Side-chain edits to a minibinder against the clostridial protease Prp

The target is Prp, a ribosomal processing cysteine protease from Clostridia. The site is a largely helical surface, bordered by strands and loops, that mixes small and bulky nonpolar side chains with polar ones. All structures here are computed, and every statement about binding is inferred from them rather than measured.

Target sequence: MITVNIVRDKSGFIWQYIVDGHAGYDEAGKDIICAAVTAVAYTGINALMELAGIKSYGLENGYMICSVPTDISPELKEKVSIILETVAVGFKQLELSYGDYVTVLDEEV

Starting minibinder, 74 residues: SSSSEFAKVLGAFAAVQAGRANGMSPEEIEKLIDAAIEIVEKARKGEKDIDLEKYGFSEEVTSFLYFFKNLMIN

This is the structural model for those sequences.
């Protein structure tokens, strides 16, 4: 099971997403879904870099963590929100199609 | 099979994106694509023992290969 955590603040702004690489599932066909999740995750990372000038992600202990600062201008925040909502749509589409392999948790903290 | 080729296409695309995220040249990205495709191929064969250090990439890029392998193989 691949787990994607989408993290929102109290205003609904997405400021982080996390991909858990510790998938304990060894079914055939998992490689397609793993590659697809990776592609969606890196689309978000690259869009933030190229379109918003934000270079903030890391790979730790089998996790991919993409975070954005919350103290950015309203104009930049709007651009980031469009990018990360688009990424969230992508992860949720994968969950809809491949829910046996992908779980998306969309949480306010 | 066609699903095997599809997994390789997606793996190649993920490698392109990871390479761009790490500032790699197009030539370096081609080598990263080869590494990602090898991971997909070995995962399909049930092979778990892949030497990811053999490609000579930076620590950051090698971390992508470990992340990608761990998703594919376990």
């Amino acid at each position: 099971m691949i787990t994607v955590n989408i993290v929102r603040d109290k205003s609904g702004f997405i400021w982080q997403y996390i991909v858990d690489g510790h998938a304990g599932y060894d079914e055939a066909g998992k490689d397609i879904i793993c590659a697809a999740v990776t592609a969606v995750a890196y689309t978000g990372i690259n869009a933030l870099m190229e379109l918003a000038g934000i270079k903030s992600y890391g790979l730790e202990n089998g996790y991919m963590i993409c975070s954005v600062p919350t103290d950015i201008s309203p104009e930049l925040k709007e651009k980031v929100s469009i990018i990360l909502e688009t990424v969230a749509v992508g992860f949720k589409q994968l969950e809809l199609s491949y829910g046996d392999y992908v779980t998306v948790l969309d949480e306010e903290v | 099979s066609s699903s095997s080729e599809f997994a390789k296409v997606l793996g190649a695309f993920a490698a392109v994106q990871a390479g761009r995220a790490n500032g790699m040249s197009p030539e370096e990205i081609e080598k990263l694509i080869d590494a990602a495709i090898e991971i997909v191929e070995k995962a399909r064969k049930g092979e778990k023992d892949i030497d990811l250090e053999k490609y000579g990439f930076s620590e950051e890029v090698t971390s992508f290969l470990y992340f990608f392998k761990n998703l594919m193989i376990n």

Binder helix 1 lies along the target from Asp31 to Glu50, helix 2 reaches target Asp31, and helix 3 sets hydrophobic side chains against both the helical surface and the strands. Each mutant is made from, and compared with, the best design so far, called the baseline.

For the Leu10Met + Phe68Met mutant, we expect binding to be weaker than the baseline's. In helix 1, Met10 keeps target Ala35 but trades Ile32 for Ala36. In helix 3, Met68 has no steady partner, whereas Phe68 rests on target Ala35 and Thr38. Binder Ala7 and Ala21 also lose contacts. Poorer packing is a likely cause, though the two edits cannot be separated.

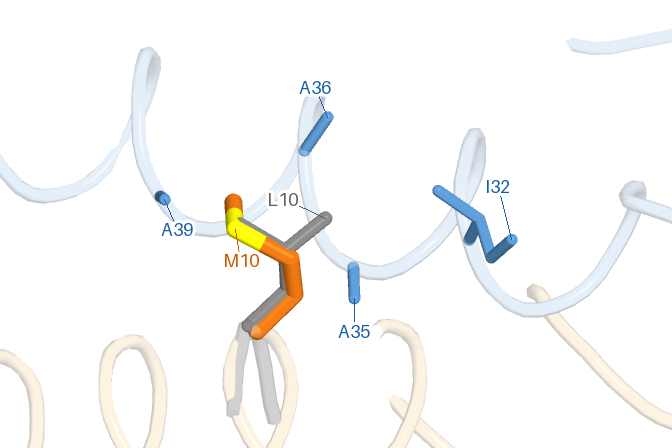
Leu10Met near target Ile32, Ala35 and Ala36, with the old side chain gray, the new one orange and target residues blue. Each close-up shows one of several predicted models, with close polar atoms joined by dashes; the discussion ignores those that don't recur across predictions.

Ala18Gln is flagged for a predicted loss of affinity. Binder Ala18, in helix 1, sits against target Tyr42, and with glutamine there the binder cannot be placed reliably. The space beside the ring may suit a methyl group better than a long polar side chain.

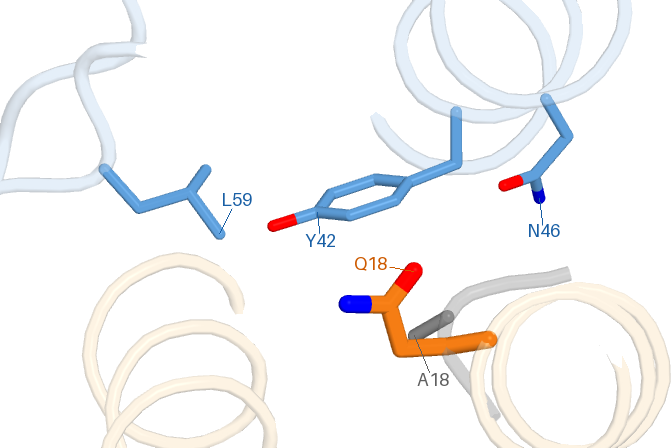
Ala18Gln with target Tyr42, Asn46 and Leu59.

The computed binding outcome for Ala21Phe, relative to the baseline, is a loss. One turn further along helix 1, Ala21 nestles among target Tyr42, Met49 and Tyr57, with a backbone hydrogen bond to Asn46. The mutant yields no dependable complex, which suggests that a ring is hard to accommodate here.

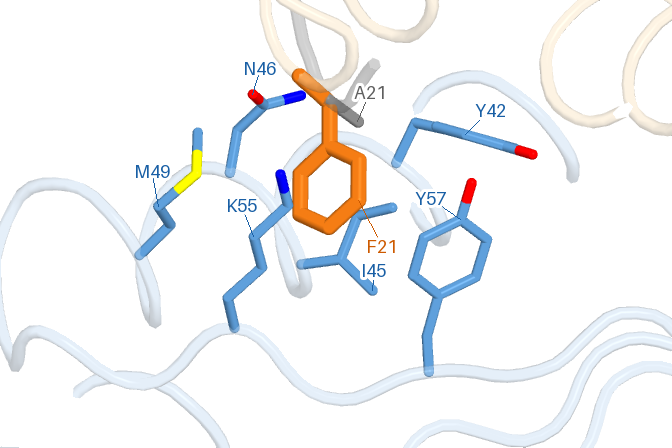
Ala21Phe with target Tyr42, Asn46, Met49 and Tyr57.

Next to the baseline, the Arg44Gln mutant is predicted to bind better. In helix 2, the salt bridge from Arg44 to target Asp31 gives way to a hydrogen bond from Gln44, while binder Ala21 loses touch with target Met49. A shorter, neutral amide may satisfy the aspartate at a lower cost in ordering and desolvation. Gln44 is carried forward.

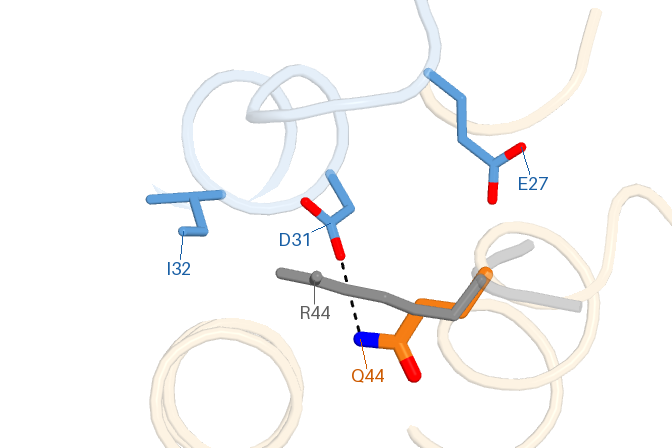
Arg44Gln with target Glu27, Asp31 and Ile32.

Following Leu10Phe + Phe67Val, the binder is expected to hold the target far less tightly. In the baseline, binder Leu10 meets target Ile32 and Ala35, and Phe67 in helix 3 fills a patch formed by target Val19, Leu59, Gly62, Tyr63 and Met64. The mutant has no clear binding mode. Crowding at the first position, a cavity at the second, or both could be responsible.

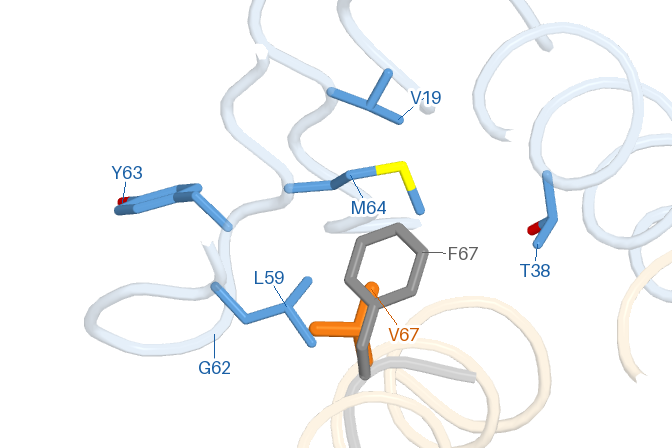
Phe67Val with target Val19, Leu59 and Met64.

For the Leu10Ala mutant, we expect weaker binding than the baseline's. Binder Ala10 still touches target Ala35 but no longer reaches Ile32. The earlier methionine loses the same contact, so leucine's length and branching may be what lets it span both residues.

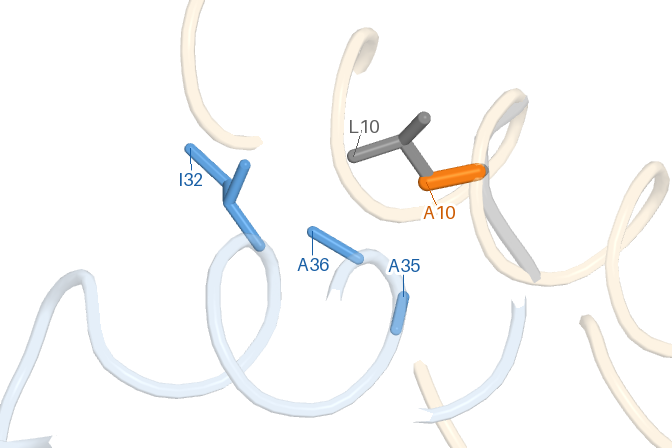
Leu10Ala with target Ile32, Ala35 and Ala36.

Phe67Leu is flagged for a large predicted loss of affinity. With leucine replacing the ring that lies on target Val19, Leu59 and Met64, the binder's placement becomes uncertain. Hydrophobic character alone seems insufficient for this patch, which probably needs the volume and flat face of phenylalanine.

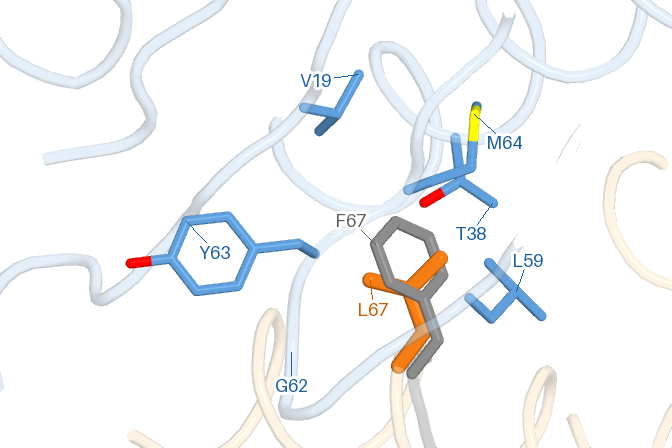
Phe67Leu with target Val19, Leu59 and Met64.

The modelled binding outcome for Val40Asn + Phe67Val is a large loss against the baseline. Binder Val40, in helix 2, only grazes target Asp31, whereas binder Phe67 is extensively engaged, and no reliable complex emerges once both are replaced. The effect of Asn40 is not isolated, but the result fits the other mutants that shrink position 67.

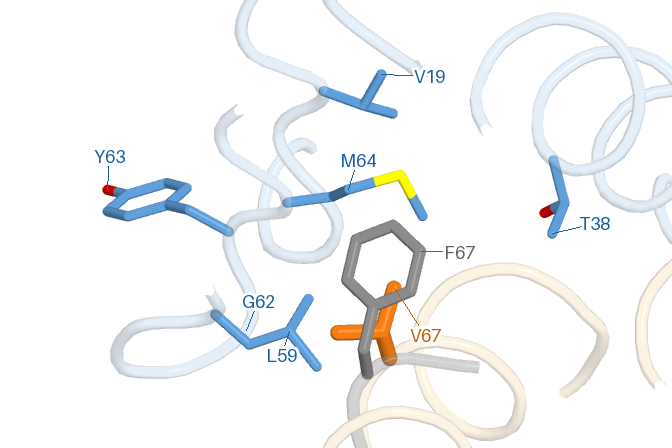
Phe67Val with target Val19, Thr38, Leu59 and Met64.

Next to the baseline, the Gln17Thr mutant is predicted to bind far worse. From helix 1, Gln17 lies against target Ala39 and Tyr42 and hydrogen bonds to Thr43 and the Ala39 backbone. Thr17 retains only the Tyr42 contact and a backbone hydrogen bond to target Asn46. Threonine is also polar, but is apparently too short to reach the other partners.

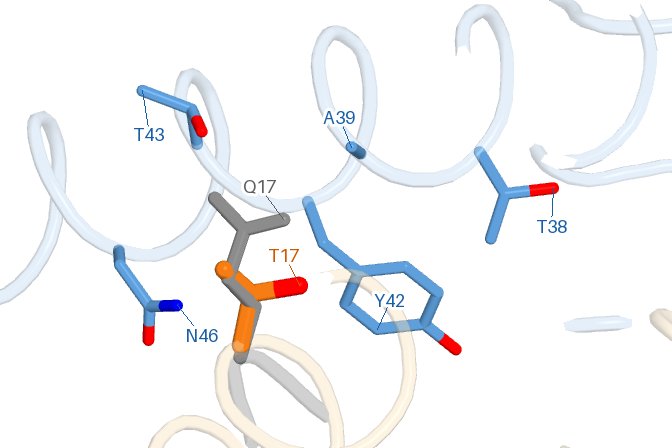
Gln17Thr with target Ala39, Tyr42, Thr43 and Asn46.

Following Asn74Ile, the binder is expected to bind less tightly. Its C-terminal Asn74 brushes target Gly21 and His22, and isoleucine makes equally marginal contact with target Gly24, Tyr25, Asp26 and Lys30. Binder Ala21 regains target Met49. These contacts do not explain the loss, although an exposed chain end generally suits a polar residue.

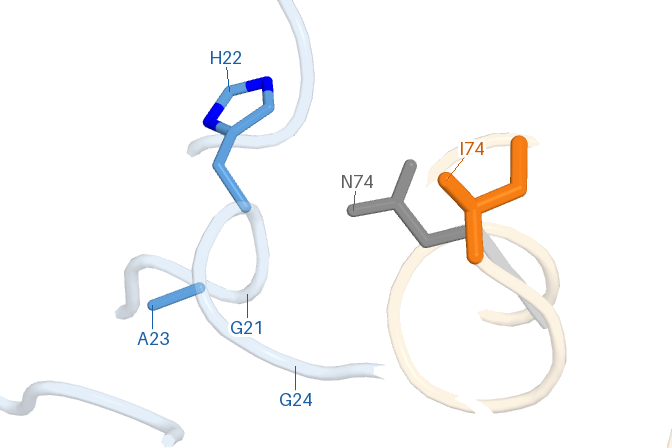
Asn74Ile with target Gly21, His22, Ala23 and Gly24.

For the Phe13Tyr mutant, we expect binding on par with the baseline's. Either ring at this helix 1 position covers target Ala39, and the added hydroxyl finds no partner on the target. The baseline keeps Phe13.

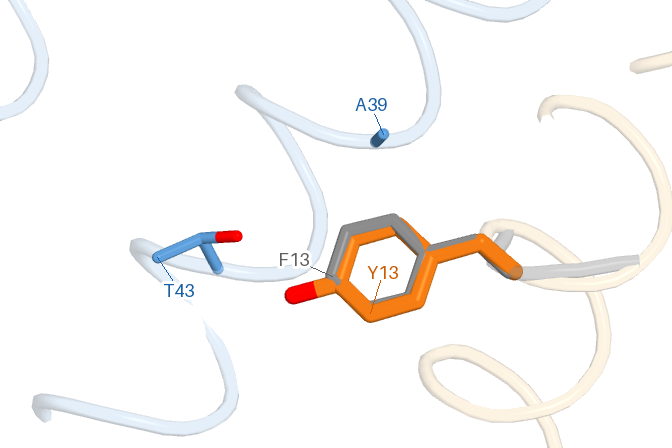
Phe13Tyr with target Ala39 and Thr43.

Ser3His is flagged for a predicted gain in affinity. Near the start of helix 1, Ser3 hardly reaches target Ile32, while histidine rests against it and hydrogen bonds to target Asp31. The imidazole offers both a flat surface and polar nitrogens, which plausibly suits these adjacent nonpolar and acidic residues. His3 joins the baseline.

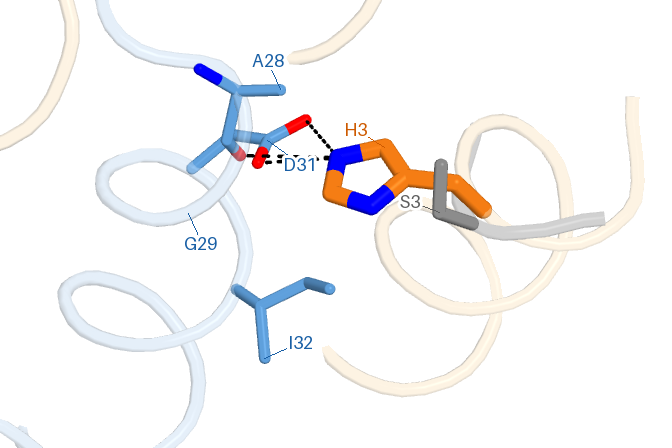
Ser3His with target Asp31 and Ile32.

The computed binding outcome for Val40Ile + Ile73Met is a gain over the baseline. Neither original residue has a steady target contact at this stage. Afterwards, Ile40 in helix 2 just skims target Asp31, and Met73 in helix 3 remains unengaged. Target Ala39 gains binder Ala14 but loses its packing and hydrogen bond with binder Gln17, and binder Phe68 leaves target Ala35. These shifts do not account for the gain, and neither edit can be credited alone. Both are carried forward.

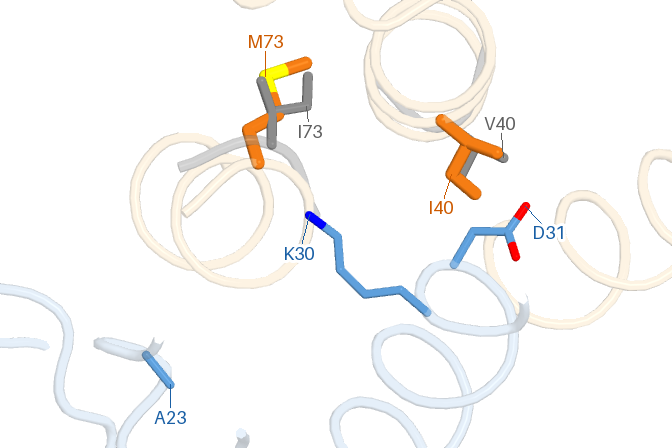
Val40Ile + Ile73Met with target Ala23, Lys30 and Asp31.

Next to the baseline, the Leu71Ile mutant is predicted to bind about equally well. Both isomers at this helix 3 position contact target Ile2 and Cys34, and isoleucine adds target Gly21. The patch appears to accept either branching pattern. Leu71 stays.

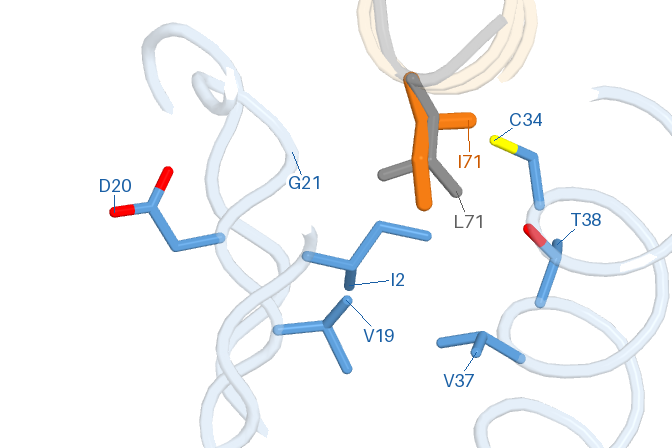
Leu71Ile with target Ile2, Gly21 and Cys34.

Following Ala21Phe, now made on the updated baseline, the binder is expected to bind far less tightly. This time the ring can be placed, against target Ile45, Asn46, Met49, Lys55 and Tyr57, and binder Leu10 picks up target Ala35 and Ala36. However, position 21 loses target Tyr42 and its backbone hydrogen bond to Asn46, and binder Asn22 loses its hydrogen bond to target Tyr57. The ring may prop this end of helix 1 away from the surface, so that touching more residues comes with a poorer fit.

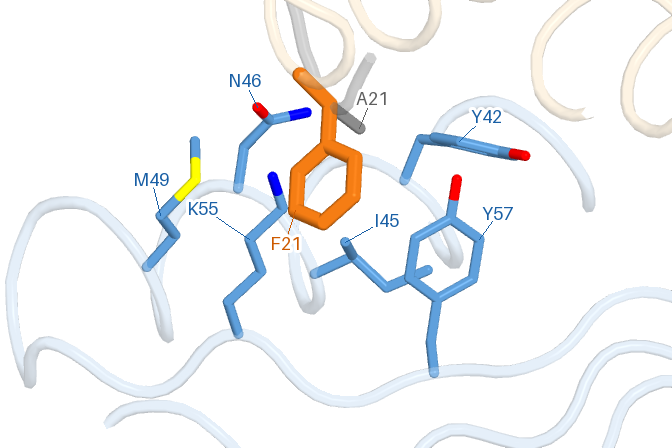
Ala21Phe with target Tyr42, Ile45, Asn46, Met49, Lys55 and Tyr57.

For the Ser63Ala mutant, we expect binding similar to the baseline's. In helix 3, alanine turns serine's glancing contact with target Leu59 into nonpolar packing, but the added burial is presumably too small to matter. Ser63 is retained.

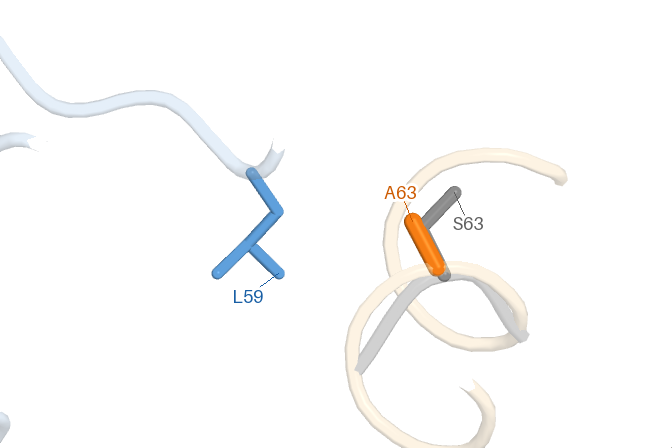
Ser63Ala with target Leu59.

Ala43Ser is flagged as making little difference to predicted affinity. Neither residue at this helix 2 position steadily engages the target, and the loss of contact between binder Met72 and target Ala35 has no evident cost. The baseline keeps Ala43.

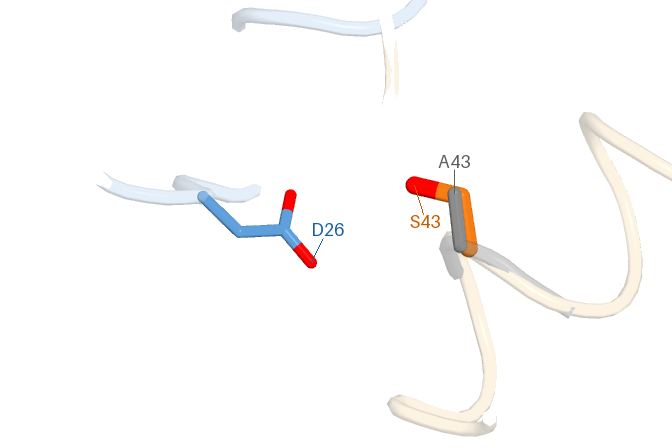
Ala43Ser with target Asp26.

The modelled binding outcome for Asn22Leu, compared with the baseline, is a gain. At the end of helix 1, leucine replaces a hydrogen bond to target Tyr57 with nonpolar packing on the same residue. Binder Leu10 gains target Ala35 and Ala36, and binder Ala21 gains target Ile45. In helix 3, Phe67 gives up target Gly62 and Tyr63, and Met72 gives up target Ala35. Covering the tyrosine may be worth more than a hydrogen bond that competes with water. Leu22 is kept.

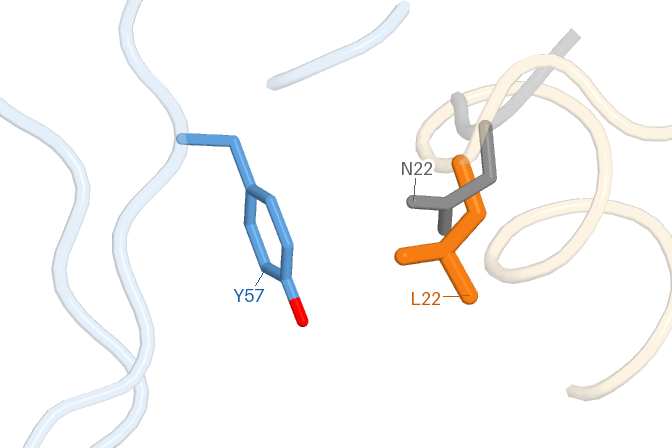
Asn22Leu with target Tyr57.

The best design overall carries Ser3His + Asn22Leu + Val40Ile + Arg44Gln + Ile73Met. It is predicted to bind far better than the starting design, and its interface is modelled with confidence. In this complex, binder His3 retains target Ile32 but not the hydrogen bond to Asp31, and binder Gln17 hydrogen bonds to target Thr43 and Asn46.

Final sequence: SSHSEFAKVLGAFAAVQAGRALGMSPEEIEKLIDAAIEIIEKAQKGEKDIDLEKYGFSEEVTSFLYFFKNLMMN

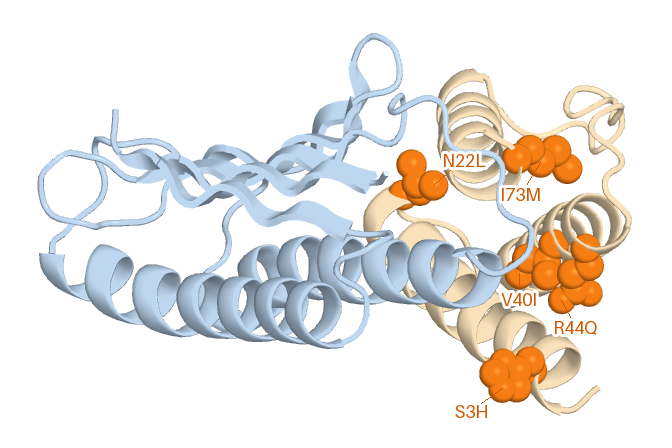
The final complex, with the target pale blue, the binder pale orange and side chains that differ from the start as orange spheres.

The predictions favor an interface carried by binder helices 1 and 3. Its clearest requirements are an aromatic Phe67 on target Val19, Leu59 and Met64, and a long polar Gln17 that reaches target Thr43. They also favor binder Leu10 across target Ile32 and Ala35, and small alanines at binder positions 18 and 21 beside target Tyr42. At the edges, the preferred binder residues are His3 on target Ile32, a neutral Gln44 on target Asp31 and a hydrophobic Leu22 on target Tyr57. Binder Ile40 and Met73 are supported only as a pair, while conservative edits at positions 13, 43, 63 and 71 change little. The predictions argue against shortening binder residues 10, 17 or 67, adding bulk at 18 or 21, placing methionine at both 10 and 68, and ending the chain with isoleucine.